# Side-chain preferences of a minibinder for a phage tail assembly chaperone

## The target and its site

The target was a tail assembly chaperone, or possibly one domain of it, from an unclassified member of the Caudoviricetes, the tailed phages.

Target sequence: MTMNKTTGQFETADGTVHEGIRIMLQDKLQLERTARIKKWDVQESPFTTTAFLVWHAAKREKITELSFEEFSDQIIDATMDTEGDDSDLAQS

The site combined a helical face (K28 to L53), a strand (A78 to T82) and an acidic stretch leading to L89 near the C-terminus. A 91-residue minibinder met it mainly through helices 1, 3 and 5.

Starting design: MSRYRRVVRRMVREIVREFRREVRRRRGYSEELARELSMAAAAEAVRAHPDYQALMAEPISPGQKLEIWLTAFVLVNKHLRRLARRLRAAA

Predicted starting complex, target first:
Amino acid sequence: MTMNKTTGQFETADGTVHEGIRIMLQDKLQLERTARIKKWDVQESPFTTTAFLVWHAAKREKITELSFEEFSDQIIDATMDTEGDDSDLAQS
Amino acid sequence: MSRYRRVVRRMVREIVREFRREVRRRRGYSEELARELSMAAAAEAVRAHPDYQALMAEPISPGQKLEIWLTAFVLVNKHLRRLARRLRAAA
């Protein structure tokens, strides 16, 4: 109930945009495992972290069949957005 | 609901306000200013914040540490991207 909805989006080199890709707990768990195995420093690697979460969710939803390396090579950008109460941030 | 959620929200608010103040101090749009509102800048601002560092020093699980990081980073980055879009639209 109190958890924020996080979605991912990515743009391919041909200009196609895929958005509204729900980032689920299982995607975060796989990031945690992969970061441990590959010794990624998640806080120092924001681009890798974002690309991995978006990729894993996109693959789970069958939006892409690419490997992580292939995906990373073929997209222009990936971002995440989170739904939440950010009315406080609009002040000042 | 948890204490960590409230701390993260406060930290994000403080970071975003500081970026907004810096943008207001600039005399106009520039590509350099827009690049300063990057994903890397969002990550650096979170890592450097004393409340974030205090949370990471607490005896909480690696999964909880990851969740705090992702929440803070995604929120700060969302607002920096919004700010950069507004700067480009005004140029």

All structures and changes in binding described here came from computation, and none was measured. Every mutation was made in the binder, and each mutant was built from and compared with the working design, the best obtained up to that point.

## The target's helical face and adjoining strand

The first mutant was A40Y+R81F. Binder A40 only grazed target P46 and F47, while binder R81 lay against target T79 and formed a salt bridge with D81. Once the pair was introduced, the design became a weaker predicted binder. Y40 packed against P46 and F47, but F81 found no lasting partner, and binder G63 lost its backbone hydrogen bond to target E32. Crowding by the tyrosine or removal of the arginine could have been responsible.

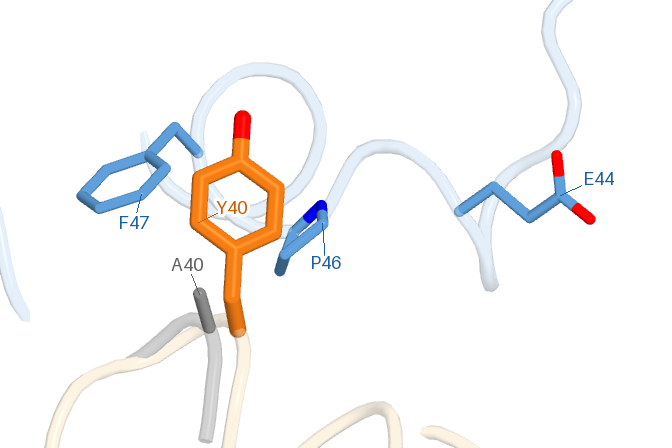
A40Y beside target E44, P46 and F47, with the old side chain gray, the new one orange and target residues blue, as in all close-ups. These views use one predicted model apiece and draw its polar contacts as dashes; only those that persist from model to model count as bonds in the text.

M39D replaced a helix 3 methionine that rested on target P46, F47 and T50. Introduced into the binder, it compromised the predicted affinity. The complex could not be modeled reliably, plausibly because a short, charged side chain is costly to bury against a largely nonpolar patch.

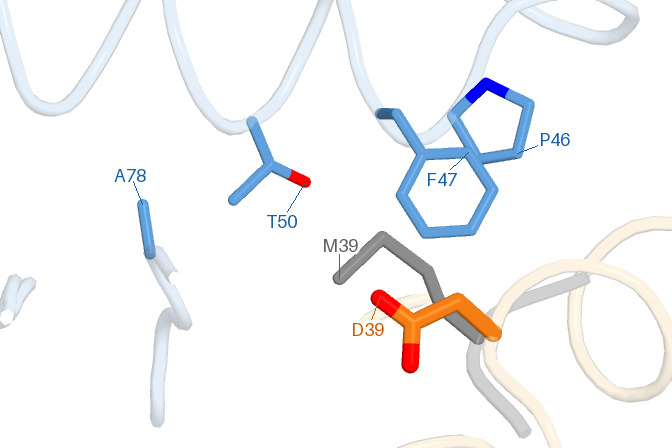
M39D with target P46, F47, T50 and A78.

One helical turn along, A43L enlarged an alanine that sat against target P46. Introducing it decreased the computed affinity for the target. No dependable binding arrangement emerged, and the likely explanation was that the space over the proline admitted little more than a methyl group.

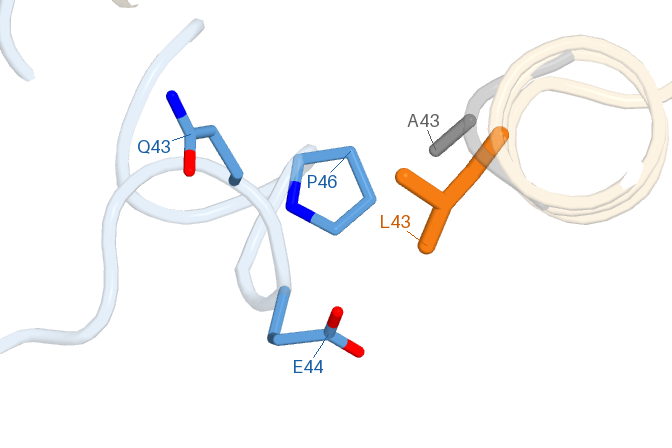
A43L near target Q43, E44 and P46.

On helix 5, L66E altered a leucine in contact with target L31 and E32. When it was modeled, the complex was destabilized. E66 still touched E32 but no longer L31, so the mutation appeared to trade a hydrophobic contact for repulsion between neighboring carboxylates.

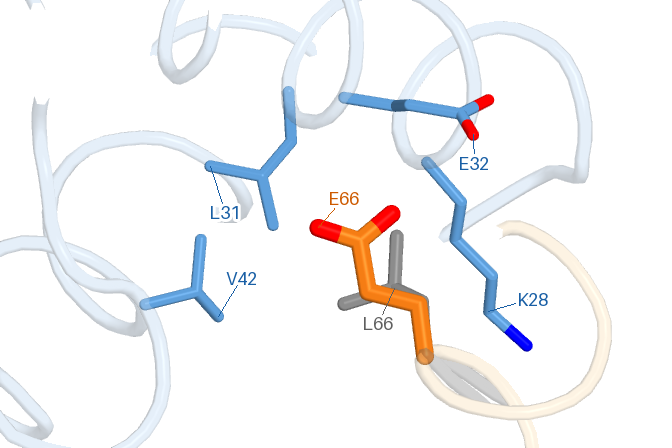
L66E among target K28, L31, E32 and V42.

R5Q+M39S changed a helix 1 arginine that brushed target N4, together with the methionine over target P46, F47 and T50. With both introduced, the design was expected to bind more weakly, and its placement became uncertain. Loss of the methionine's packing would agree with M39D, although the two mutations were not separated.

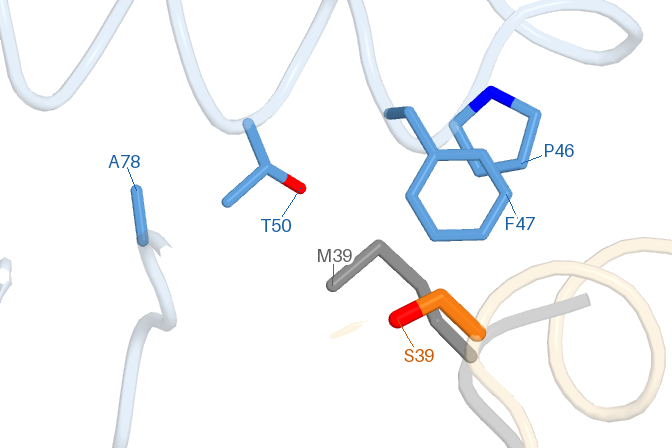
M39S with target P46, F47, T50 and A78.

V74Q concerned a helix 5 valine lying along target M80, D81 and T82. Introduced into the binder, it gave a poorer predicted affinity. The model offered no trustworthy contacts, but a longer, polar side chain probably fitted the strand less well than compact valine.

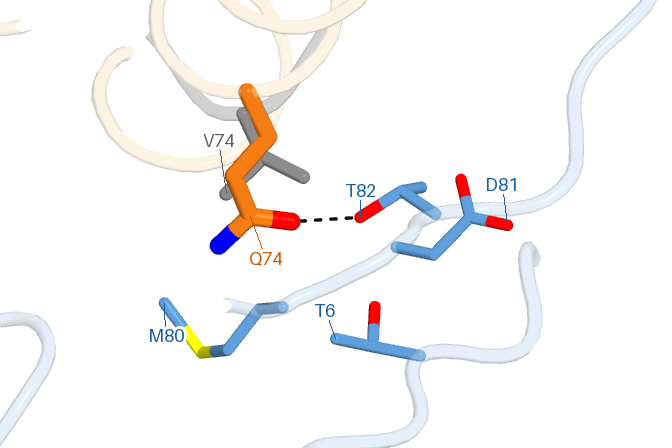
V74Q beside target T6, M80, D81 and T82.

W69I exchanged a helix 5 tryptophan that leaned on target Q43. Introducing it sharply decreased the predicted affinity and left the binder without a well-defined position. Since isoleucine is also hydrophobic, the size and flat shape of the indole seemed to matter, perhaps also in supporting the binder's own helices.

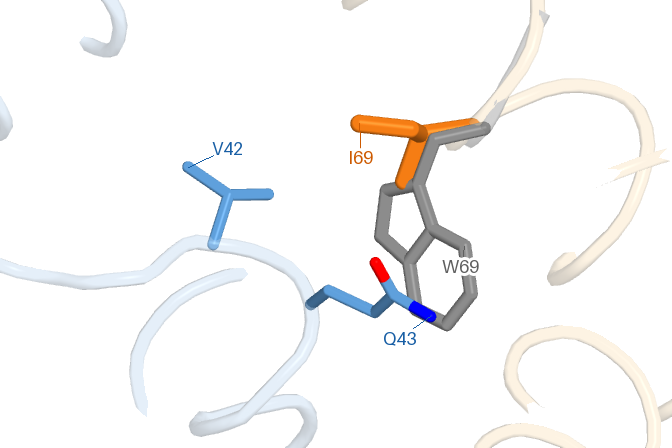
W69I near target V42 and Q43.

## The target's termini and the surface around P46

R5E reversed the charge of the binder arginine that made only glancing contact with target N4. When it was modeled, the complex was stabilized, and this mutant became the working design. E5 packed against target M3, a modest contact that hardly explained the gain. A glutamate near the start of an arginine-rich helix may also have eased internal repulsion and suited the helix dipole.

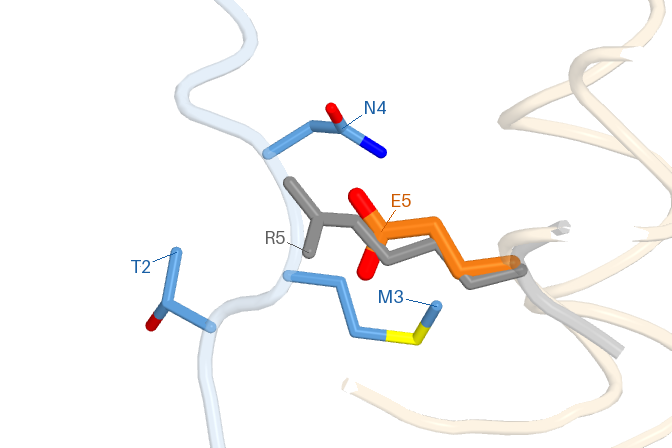
R5E beside target T2, M3 and N4.

Further along helix 1, R17Q replaced an arginine resting on the target's terminal S92. Once it was introduced, predicted binding became neither tighter nor weaker. Q17 made no persistent contact, suggesting that the one with S92 contributed little.

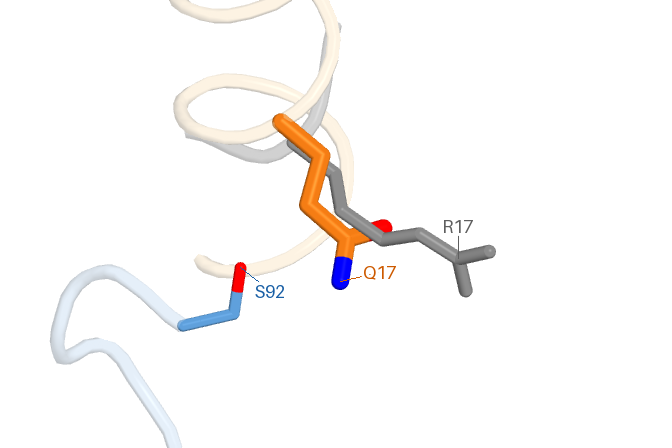
R17Q near target S92.

R17K kept the positive charge of that same arginine beside target S92. Introduced into the binder, it gave a computed affinity that was essentially conserved. Lysine also failed to engage the target, so the position seemed tolerant, and neither mutation was retained.

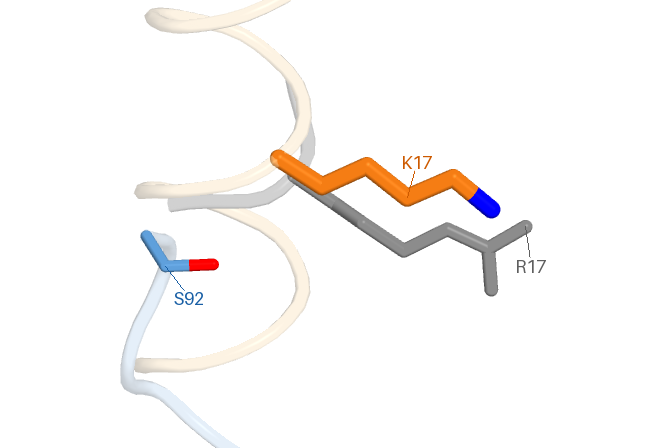
R17K near target S92.

F73R altered the helix 5 phenylalanine that covered target P46. Introducing it greatly decreased the predicted affinity, and no credible docking was obtained. Aromatic rings stack well against proline, whereas arginine presumably brought an unpaired charge into a nonpolar part of the interface.

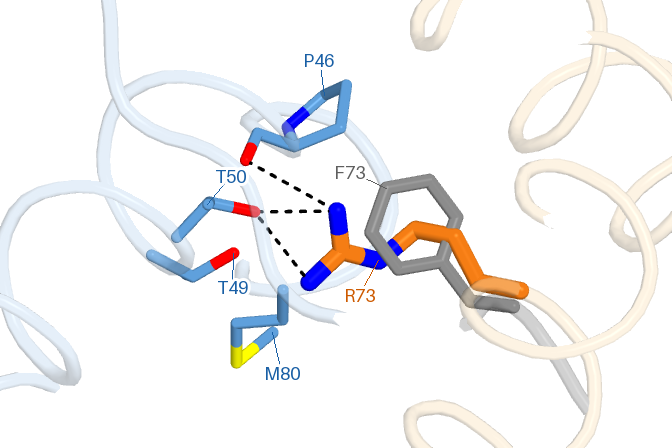
F73R among target P46, T49, T50 and M80.

V16L+N77S combined a helix 1 valine that just reached target L89 with a helix 5 asparagine lacking any regular target contact. When the pair was modeled, the complex was strongly stabilized, and both mutations joined R5E in the working design. Neither new side chain gained a contact, but binder F73 now packed against target M80, and binder R81 hydrogen-bonded to the M80 backbone. The helices may have settled more closely onto the strand, though neither mutation could be credited alone.

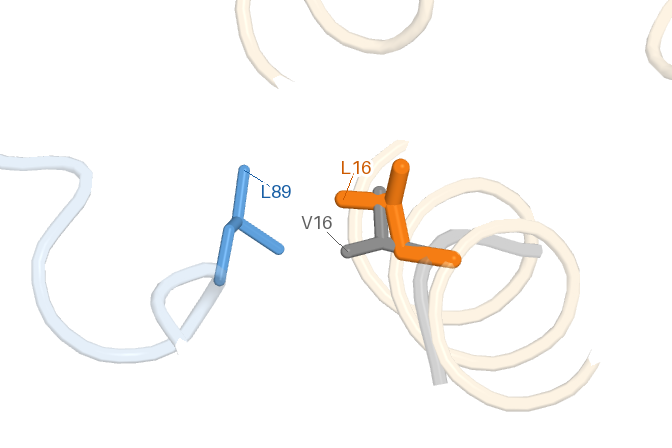
V16L beside target L89.

## Helix 3 and target Q43 to T50

R47H replaced an arginine that lay along target Q43 and E44, forming a hydrogen bond to the backbone of the former and a salt bridge to the latter. Once it was introduced, the design became a weaker predicted binder. H47 scarcely reached either residue, and the hydrogen bond from binder G63 to target E32 disappeared. Histidine was probably too short and rigid to cover this surface.

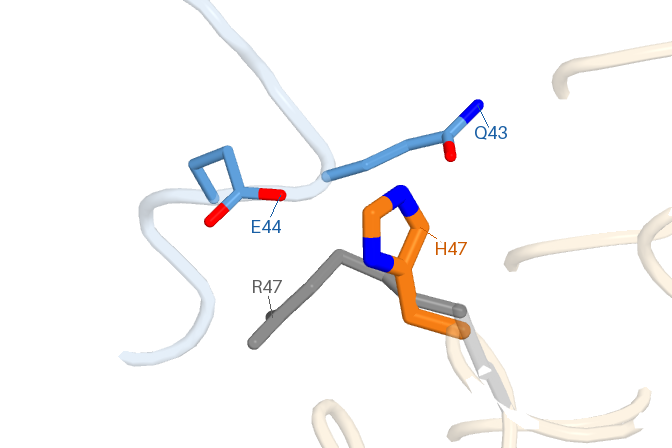
R47H beside target Q43 and E44.

M39F returned to the binder methionine over target P46, F47 and T50. Introduced into the binder, it severely compromised the predicted affinity. F39 kept F47 and T50 and reached target T79, but lost P46. Together with the aspartate and serine mutants, this suggested a need for a nonpolar side chain with methionine's length and flexibility.

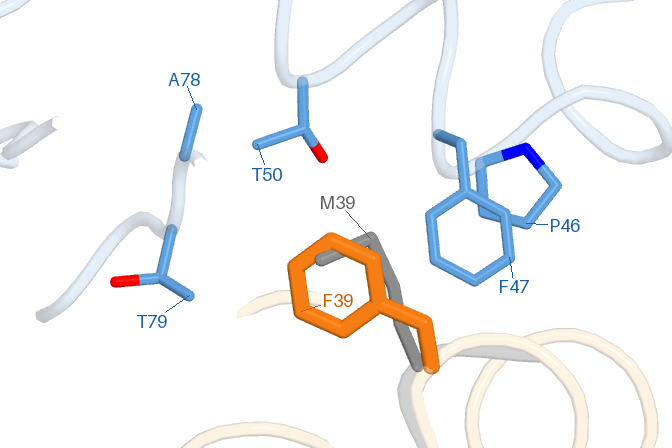
M39F with target P46, F47, T50, A78 and T79.

R47M offered a different replacement for the arginine bonded to target Q43 and E44. Introducing it left the computed affinity about unchanged, and arginine was kept. M47 packed against both residues without a salt bridge or hydrogen bond. The contrast with histidine implied that a long chain lying across this surface mattered more than charge.

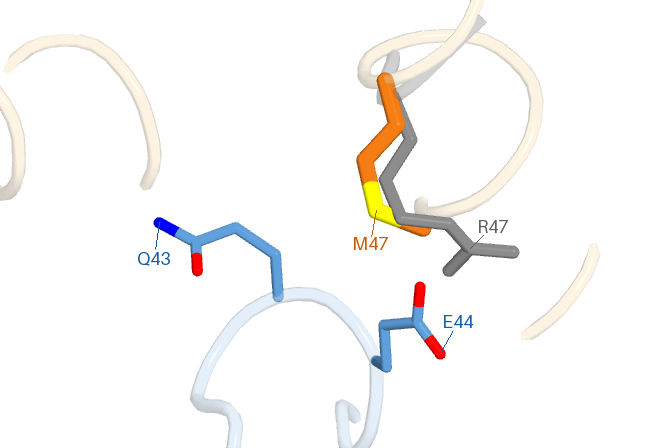
R47M beside target Q43 and E44.

## The surroundings of target L89 and Q43

R9K+H79Y changed two binder residues facing the acidic stretch. R9 hydrogen-bonded to the backbone of target D85 and paired with D88, while H79 hydrogen-bonded to target D86 and touched L89 and A90. When the mutant was modeled, the stability of the complex was largely unaffected, and it was set aside. K9 contacted target M3 instead, while Y79 kept the histidine's partners and added a bond to the D86 backbone. Both mutations may have been neutral, or their effects may have canceled.

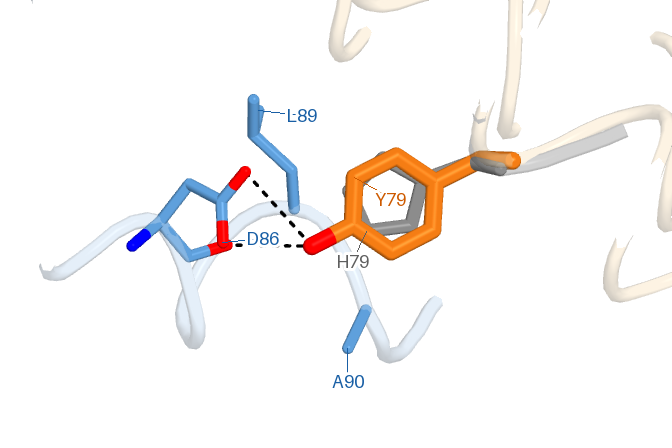
H79Y among target D86, L89 and A90.

R9Q altered that arginine alone, again the partner of target D85 and D88. Once it was introduced, the design was predicted to bind about as well as before, and it was not carried forward. Q9 merely skimmed target L89. The lost polar bonds were apparently dispensable, perhaps because binder R20 made new contacts with target Q91 and S92.

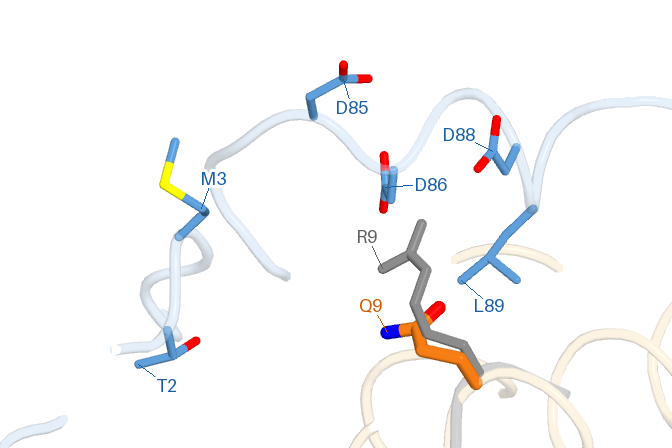
R9Q with target T2, M3, D85, D86, D88 and L89.

L16E replaced the binder leucine lying at the edge of target L89. Introduced into the binder, it gave a far lower predicted affinity. E16 held no target contact, binder R9 lost its bonds to target D85 and D88, and binder R20 released the backbone of target L89. Given the tolerance of R9Q, the R9 losses seemed an insufficient explanation. Glutamate may have disturbed the packing of helix 1 or repelled the acidic stretch.

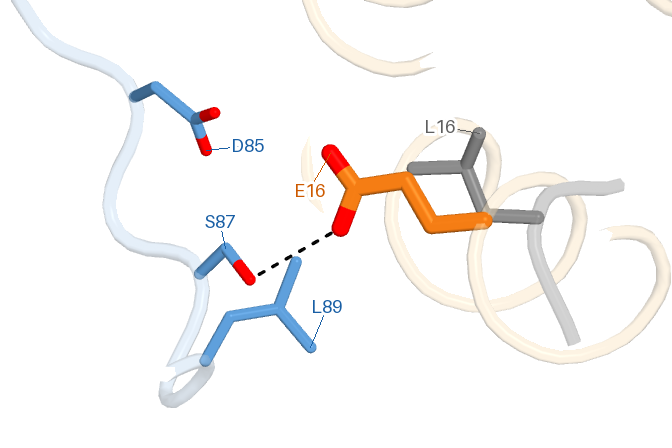
L16E near target D85, S87 and L89.

On helix 4, Y52H replaced a tyrosine hydrogen-bonded to target Q43. Introducing it increased the predicted affinity, and it was adopted. H52 itself hardly met Q43, and binder R47 lost its bond to the Q43 backbone. However, binder W69 gained packing against target V42, and binder R81 regained its salt bridge with target D81. The smaller ring may have let the tryptophan seat more fully.

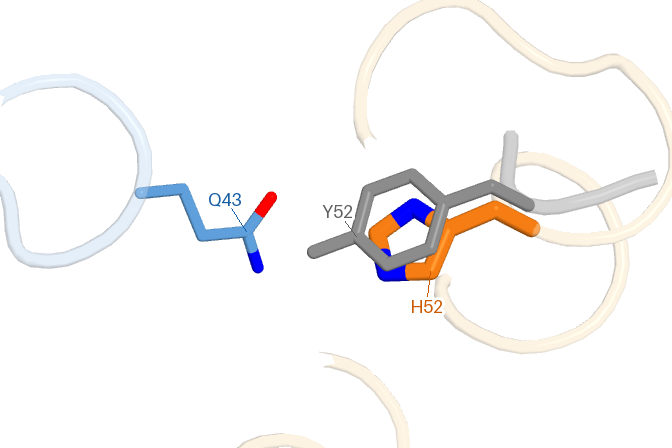
Y52H beside target Q43.

## What the target asks of a binder

The best design overall carried R5E+V16L+Y52H+N77S. It was predicted to bind far better than the starting design, with a confidently modeled interface.

Final design: MSRYERVVRRMVREILREFRREVRRRRGYSEELARELSMAAAAEAVRAHPDHQALMAEPISPGQKLEIWLTAFVLVSKHLRRLARRLRAAA

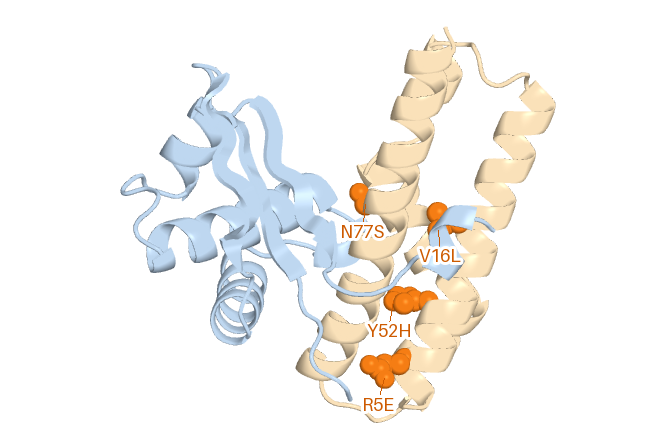
The whole final complex, with the target pale blue, the binder pale orange and side chains differing from the start as orange spheres.

The predictions favored a closely fitted nonpolar center. Around target P46, the binder was best served by flexible methionine at 39, small alanine at 43 and aromatic phenylalanine at 73. Binder W69 supplied a broad ring against target V42, Q43 and T49, with binder L66 on target L31 and compact binder V74 along the strand. Binder position 16 favored a hydrophobic residue near target L89, its leucine having arrived together with serine at 77.

At the margins, the predictions favored a long side chain at binder position 47, charged or not, glutamate over arginine at 5, and histidine over tyrosine at 52. Positions 9 and 17 tolerated the polar replacements tried. Salt bridges from binder R13, E67, K78 and R81 to target D88, K28, D86 and D81, respectively, accompanied the final design, although none was tested in isolation.

The models argued against charge at binder positions 16, 39, 66 and 73, a longer polar side chain at 74, added bulk at 39 or 43, and smaller residues such as histidine at 47 or isoleucine at 69.